# Designing a minibinder for a bacterial DUF385 domain-containing protein

Target, a bacterial DUF385 domain-containing protein: MPFEPEGRRPGTRVTGEVAEVQDTDWSFLHGRNLIVVETRTWYLVPHSVTTTSWVVDETLYVPCARCGSKRWPENVQRDPRVRLKIGDQLYERRAILITDAAERRRILRTPAGESLPEGVAVYRMDPRSG

Starting binder: QGEDEEEELIRLAAWLARRFLGPIDESAAREFAESAERRGYSPARRSGNGRRDPDDDDIFIAAFFQAYQDYLQ

A model of the two together, with the target as the first chain:
């Protein structure tokens, strides 16, 4: 496995303590909308990006605007395992693309009569099951 | 055109923020976009080779949300 470069290169392996409590209702995130999402790549060096998140019904979601050209959604399609850095803690999750139209509208708070912008997607951050 | 892409990203950021943070009119959206830009997260930002990094959209939207969160405080 390649050694992670040191210094100020953003977008590689995140550092932090893996949270002892991984199963959370995310209630501590109110007032915080910035997280780091680390995804796995085909070449084994992690990719990470700072993005926004929000909680709906005790579940964490990450939106994706202009999703079709981004690296982290492509990485997730290949391997849904992610690490979320929130504060100094790492949360190990599976990023699941929401494809059900009614669920997408509920999470994006968009009634059926209102249009959704093209290229907007939502990923649900599920617990890992293995 | 780069200006059209910038306006679209601001519109998308505002659209998303209205779902989760609260109402935003056009002038407020421009102010939050300017705040994100002052933090170095410009929607028109290009890499050193002139190519826009699509991941910068996420960072801009996150900074836009932070600007609105700060305004709400």
């Amino acid at each position: 496995m390649p050694f992670e470069p040191e210094g100020r290169r953003p977008g590689t392996r995140v550092t932090g303590e893996v949270a002892e409590v991984q199963d959370t209702d995310w209630s501590f995130l109110h007032g915080r909308n910035l997280i780091v999402v680390e995804t796995r790549t085909w070449y084994l060096v992690p990719h990470s990006v700072t993005t926004t998140s929000w909680v709906v019904d005790e579940t964490l979601y990450v939106p994706c605007a202009r999703c079709g050209s981004k690296r982290w959604p492509e990485n997730v399609q290949r391997d849904p395992r992610v690490r979320l850095k929130i504060g100094d803690q790492l949360y190990e999750r599976r990023a699941i693309l929401i494809t059900d139209a009614a669920e997408r509208r509920r999470i994006l708070r968009t009634p059926a009569g209102e249009s959704l912008p093209e290229g907007v997607a939502v990923y649900r951050m599920d617990p890992r099951s293995g | 055109q780069g200006e059209d892409e910038e306006e679209e990203l601001i519109r998308l950021a505002a659209w998303l923020a209205r779902r989760f943070l609260g109402p935003i009119d056009e002038s407020a959206a421009r102010e939050f976009a300017e705040s994100a830009e002052r933090r170095g997260y410009s929607p028109a930002r290009r890499s050193g080779n002139g190519r826009r990094d699509p991941d910068d959209d996420d960072i801009f939207i996150a900074a836009f949300f932070q600007a609105y969160q700060d305004y709400l405080q």

All structures and binding outcomes here are computed predictions, not laboratory measurements.

## 1. R19G and D58Y

Problem: The starting binder has no reliable pose, so its contacts are unknown. What do R19G in helix 1 and D58Y in a loop do?

Solution: The variant is predicted to bind worse. Its placement is also uncertain, so no contacts explain why. The start remains the working design.

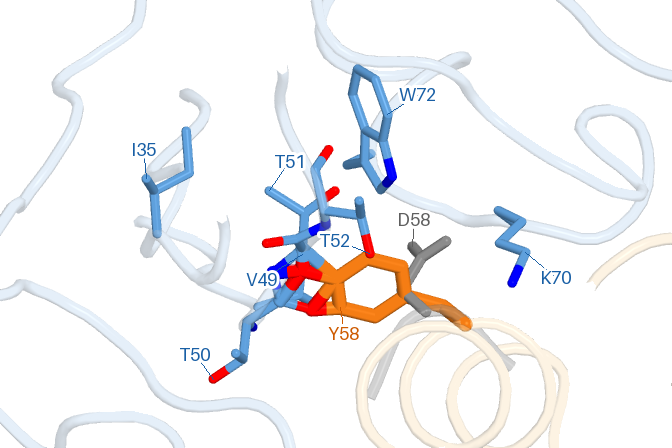
D58Y near target T50, K70 and W72, with the old side chain gray, the new one orange and target residues blue. The close-ups each come from a single predicted structure, whose polar contacts are dashed; the description keeps to bonds found in a majority of the models.

## 2. E5R and D55R

Problem: Two acidic binder residues with unknown contacts, in helix 1 and a loop, become arginine. How does binding respond?

Solution: The pair is computed to be unfavorable and is dropped. Again, there is no dependable pose to interpret.

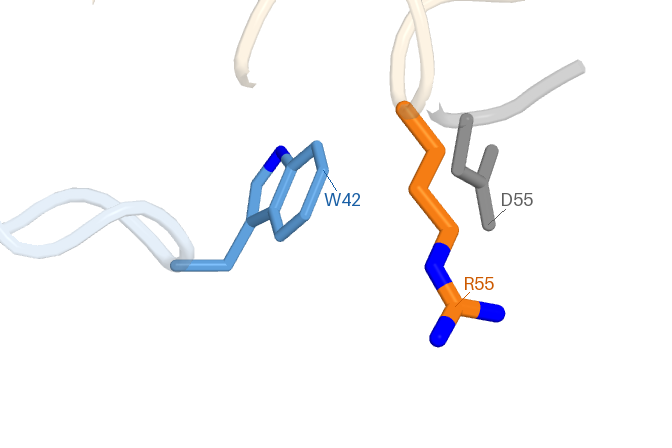
D55R near target W42, with the old binder laid onto the new pose.

## 3. L16F and D56A

Problem: L16F adds an aromatic ring to helix 1, and D56A removes a loop charge. Neither old residue has known contacts. What follows?

Solution: This variant is predicted to bind better and becomes the working design. A credible pose emerges, with binder F16 against target W54, P63, A65 and V120, while binder A56 makes no lasting contact. The ring probably suits this hydrophobic patch, although either substitution could contribute.

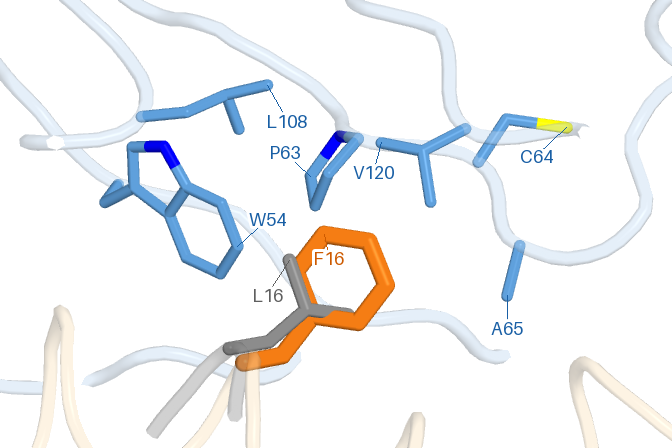
L16F among target W54, P63, A65 and V120.

## 4. E5Q, F20S, D58E and I59N

Problem: In helix 1, binder E5's backbone hydrogen-bonds to target R66, and F20 touches target W54 and R109. In the loop, D58 pairs with target K70 and hydrogen-bonds to target W72, while I59 meets target R8. What if all four change?

Solution: A weaker binder is expected, so the working design stays. The pose becomes uncertain, perhaps because serine cannot cover target W54 and the longer glutamate shifts a salt bridge.

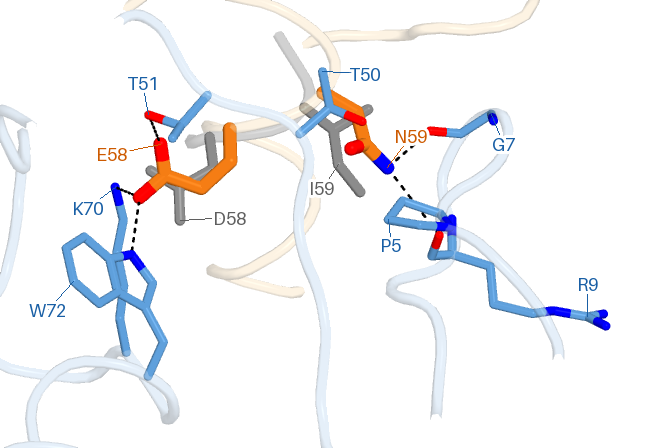
D58E and I59N near target T50, K70 and W72.

## 5. L9I, F16Y, L21I and F65Y

Problem: In helix 1, binder L9 touches target R66, F16 occupies the hydrophobic patch, and L21 grazes target N33. In helix 3, F65 meets target N33, T52 and W54. How do close chemical relatives fare?

Solution: They are predicted to impair binding severely and are discarded. No clear pose remains. Burying tyrosine hydroxyls may be costly, and isoleucine suits helices less well than leucine.

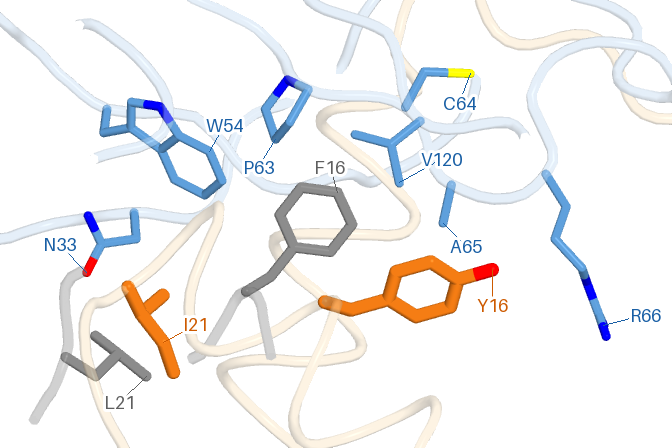
F16Y and L21I laid onto the earlier pose, near target N33, W54 and P63.

## 6. L21S and Y41H

Problem: Binder L21 only brushes target N33, while loop residue Y41 rests against target G7 and R8. What do smaller, more polar residues do here?

Solution: Affinity is expected to fall sharply, and neither substitution is kept. The binder loses its defined placement. Such modest contacts hardly explain this, so the old residues may also support the binder's fold.

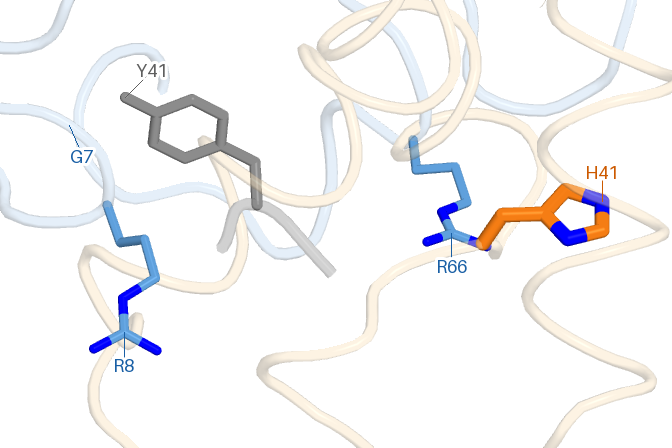
Y41H laid onto the earlier pose, near target G7, R8 and R66.

## 7. D55K and D57I

Problem: In the binder's loop, D55 pairs with target R71, hydrogen-bonds to target H47 and touches target P10 and V49. Binder D57 pairs with target R66 and touches target K70. How do lysine and isoleucine compare?

Solution: The variant is predicted to bind far worse and is set aside. It has no reliable pose, plausibly because it removes salt bridges and brings positive charge to a basic surface.

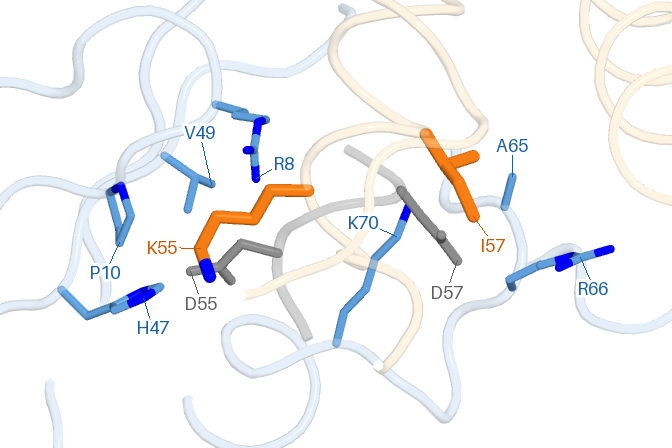
D55K and D57I near target H47, R66 and K70.

## 8. R19N, F20L, A44V and M65 in place of F65

Problem: Binder R19 contacts target R109 and pairs with target E114. Binder F20 and F65 both lie against target W54, while loop residue A44 has no regular partner. What is the effect of R19N, F20L, A44V and F65M?

Solution: Together they are expected to enhance affinity, and all enter the working design. Binder N19 hydrogen-bonds to the target's L108 backbone and joins L20 and M65 around target W54, while V44 has no lasting contact. Binder W15 gains target T110 and E114, and R18 gains target P111, though E5 loses its hydrogen bond. Slimmer side chains may let helix 1 settle more snugly.

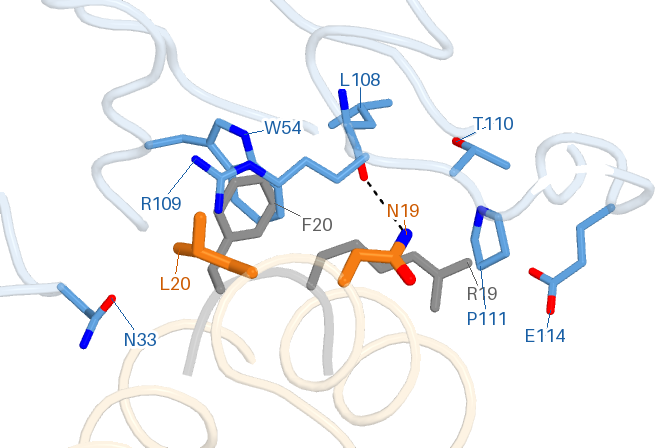
R19N and F20L near target W54, L108 and R109.

## 9. F16H and R18Y

Problem: Binder F16 sits in the hydrophobic patch, and nearby R18 touches target P111 and pairs with target E114. What do histidine and tyrosine bring?

Solution: They are computed to be strongly unfavorable and are not kept. The pose is unresolved. Histidine is probably too polar for the patch, and tyrosine cannot form the salt bridge.

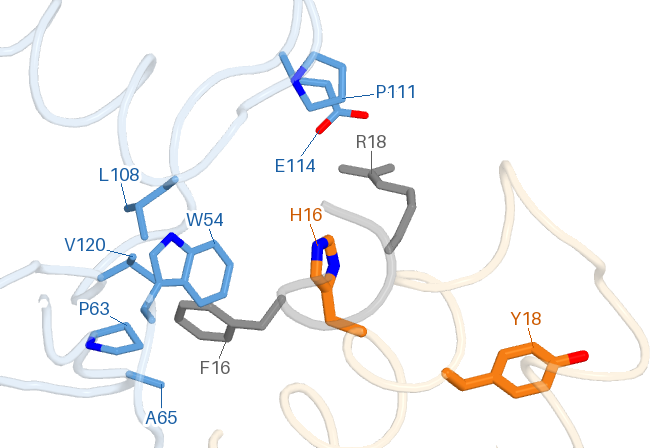
F16H and R18Y laid onto the earlier pose, near target W54, P111 and E114.

## 10. F16I and D57L

Problem: Aliphatic side chains replace binder F16, on the hydrophobic patch, and D57, beside target R66 and K70. Which way does binding move?

Solution: A much weaker binder is expected, leaving the working design unchanged. No trustworthy pose appears. Isoleucine may fill the patch poorly, and leucine offers target R66 no countercharge.

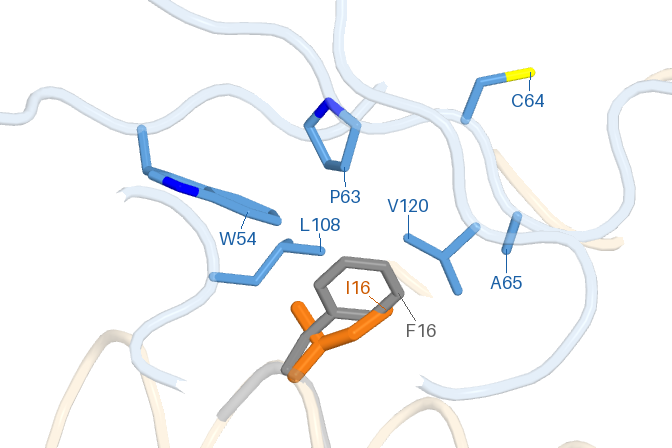
F16I among target W54, P63 and V120.

## 11. E5Q and F16D

Problem: Binder E5, now just skimming target R66, loses its charge, while position 16 gains one facing target W54 and V120. What results?

Solution: The pair is predicted to impair binding greatly and is rejected. Placement becomes uncertain, most likely because burying aspartate among nonpolar residues is costly.

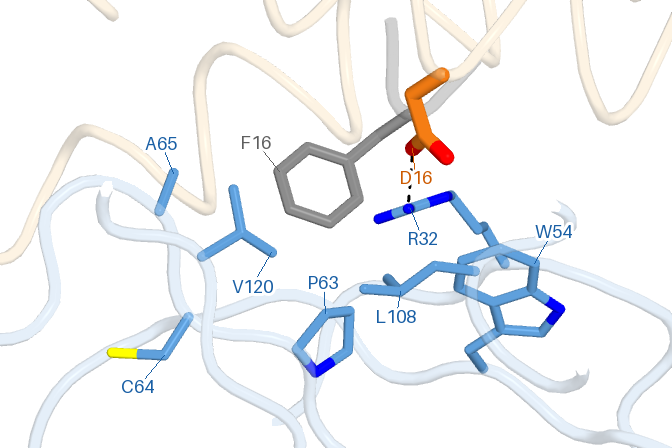
F16D near target W54, P63 and V120.

## 12. E8D and D55Q

Problem: Binder E8 in helix 1 forms a salt bridge with target R66, and D55 contacts target H47 and V49. What if the first is shortened and the second neutralized?

Solution: The variant is predicted to bind much worse and is dropped. It lacks a settled pose. Aspartate may fall short of target R66, and glutamine removes charge near a basic region.

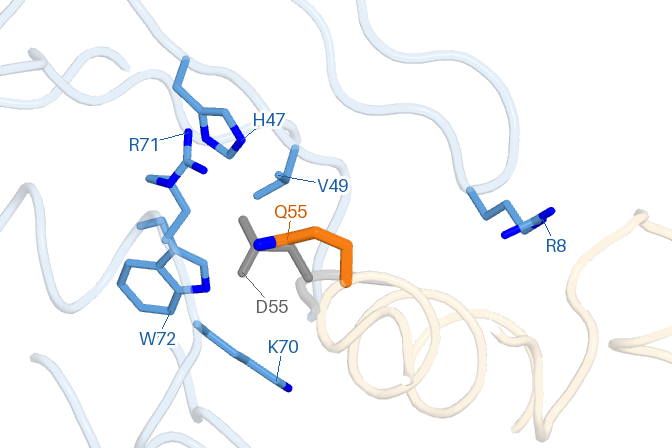
D55Q near target H47, V49 and R71.

## 13. E5Q and F16V

Problem: E5Q returns at the binder's glancing contact with target R66, now with valine facing the hydrophobic patch. How does this combination fare?

Solution: It is expected to reduce affinity markedly, so the working design stands. There is no dependable pose. Valine is probably too small to span the patch, though E5Q may contribute.

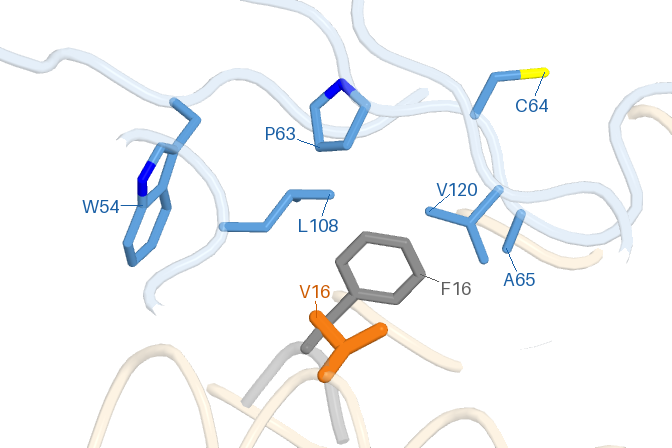
F16V among target W54, P63 and A65.

## 14. N19L, R45L, A63L and Q66V

Problem: Binder N19 hydrogen-bonds to target L108, and loop residue R45 contacts target R8. In helix 3, A63 grazes target L34, and Q66 hydrogen-bonds to target G31 and N33. What do more hydrophobic replacements do?

Solution: The set is computed to be highly unfavorable and is discarded. The pose is no longer clear, possibly because leucine and valine cannot supply the side-chain hydrogen bonds of binder N19 and Q66.

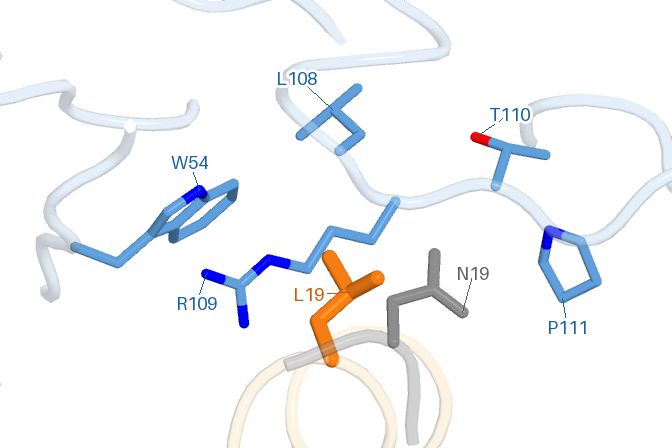
N19L near target W54, L108 and R109.

## 15. F16L, N19R, R39A and M65F

Problem: Binder F16, N19 and M65, all touching target W54, revert to their starting residues. R39 in helix 2, with no lasting contact, becomes alanine. What happens?

Solution: The variant is predicted to bind worse and is not adopted. It keeps a pose, but binder L16 touches only target P63, and F65 only target T52. Binder R19 pairs with target E114, while R18 loses that salt bridge. Reduced packing around target W54 is a likely cause.

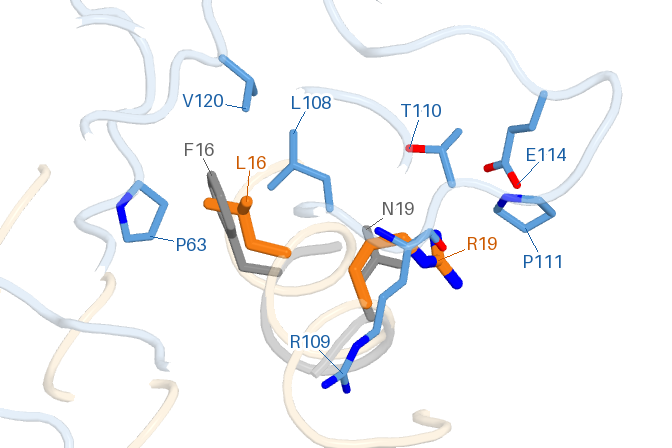
N19R and F16L near target P63, L108 and E114.

## 16. E8T and M65K

Problem: Binder E8 pairs with target R66, and M65 lies against target N33, T52 and W54. How do threonine and lysine perform?

Solution: This is expected to be a far weaker binder, and the working design stays. Its placement is unreliable. Losing the salt bridge and burying a charge beside target W54 could both matter.

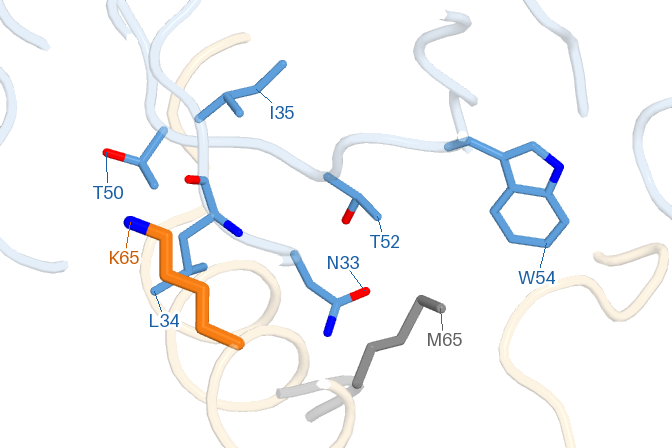
M65K laid onto the earlier pose, near target N33, T52 and W54.

## 17. I59G and A62G

Problem: Binder loop residue I59 touches target T50. In helix 3, A62 meets target L34, T51 and T52, with a backbone hydrogen bond to the last. What if both side chains go?

Solution: The substitutions are predicted to improve binding and are kept. Binder G59 forms a backbone-to-backbone hydrogen bond with target T50, as does G40 with target R8, while G62 retains the bond to target T52. Binder E5 regains its bond to target R66, although F16 loses target A65. The glycines may let the backbones approach more closely.

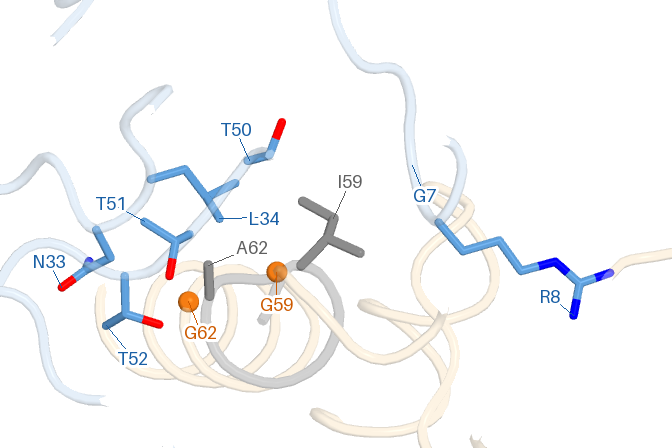
A62G and I59G near target L34, T50 and T52.

## What the predictions favor

The best design carries L16F, R19N, F20L, A44V, D56A, I59G, A62G and F65M. It has a well-defined modelled interface and is predicted to bind far better than the start.

Final binder: QGEDEEEELIRLAAWFARNLLGPIDESAAREFAESAERRGYSPVRRSGNGRRDPDADDGFIGAFMQAYQDYLQ

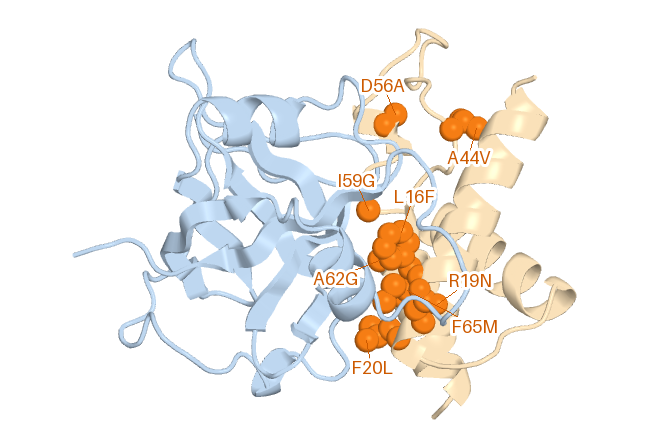
The final complex, with the target pale blue, the binder pale orange and side chains that differ from the start as orange spheres.

Every variant combines substitutions, so preferences at single positions are inferences. The predictions most consistently favor phenylalanine at binder position 16, against target W54, P63, L108 and V120, with nonpolar L20 and M65 also covering target W54. Nearby, binder W15 and R18 engage target E114.

Around this core, they favor amides at binder positions 19 and 66, which hydrogen-bond to the target backbone, and acidic residues at 8, 55, 57 and 58, facing target R66, K70 and R71. Glycines at binder positions 59 and 62 suit the target strand from T50 to T52.

The predictions argue against smaller or more polar residues at binder position 16, positive charge at 55 or 65, and hydrophobic replacements for the interface's acids and amides. They also favor retaining binder L21 and Y41, whose importance may extend beyond their contacts.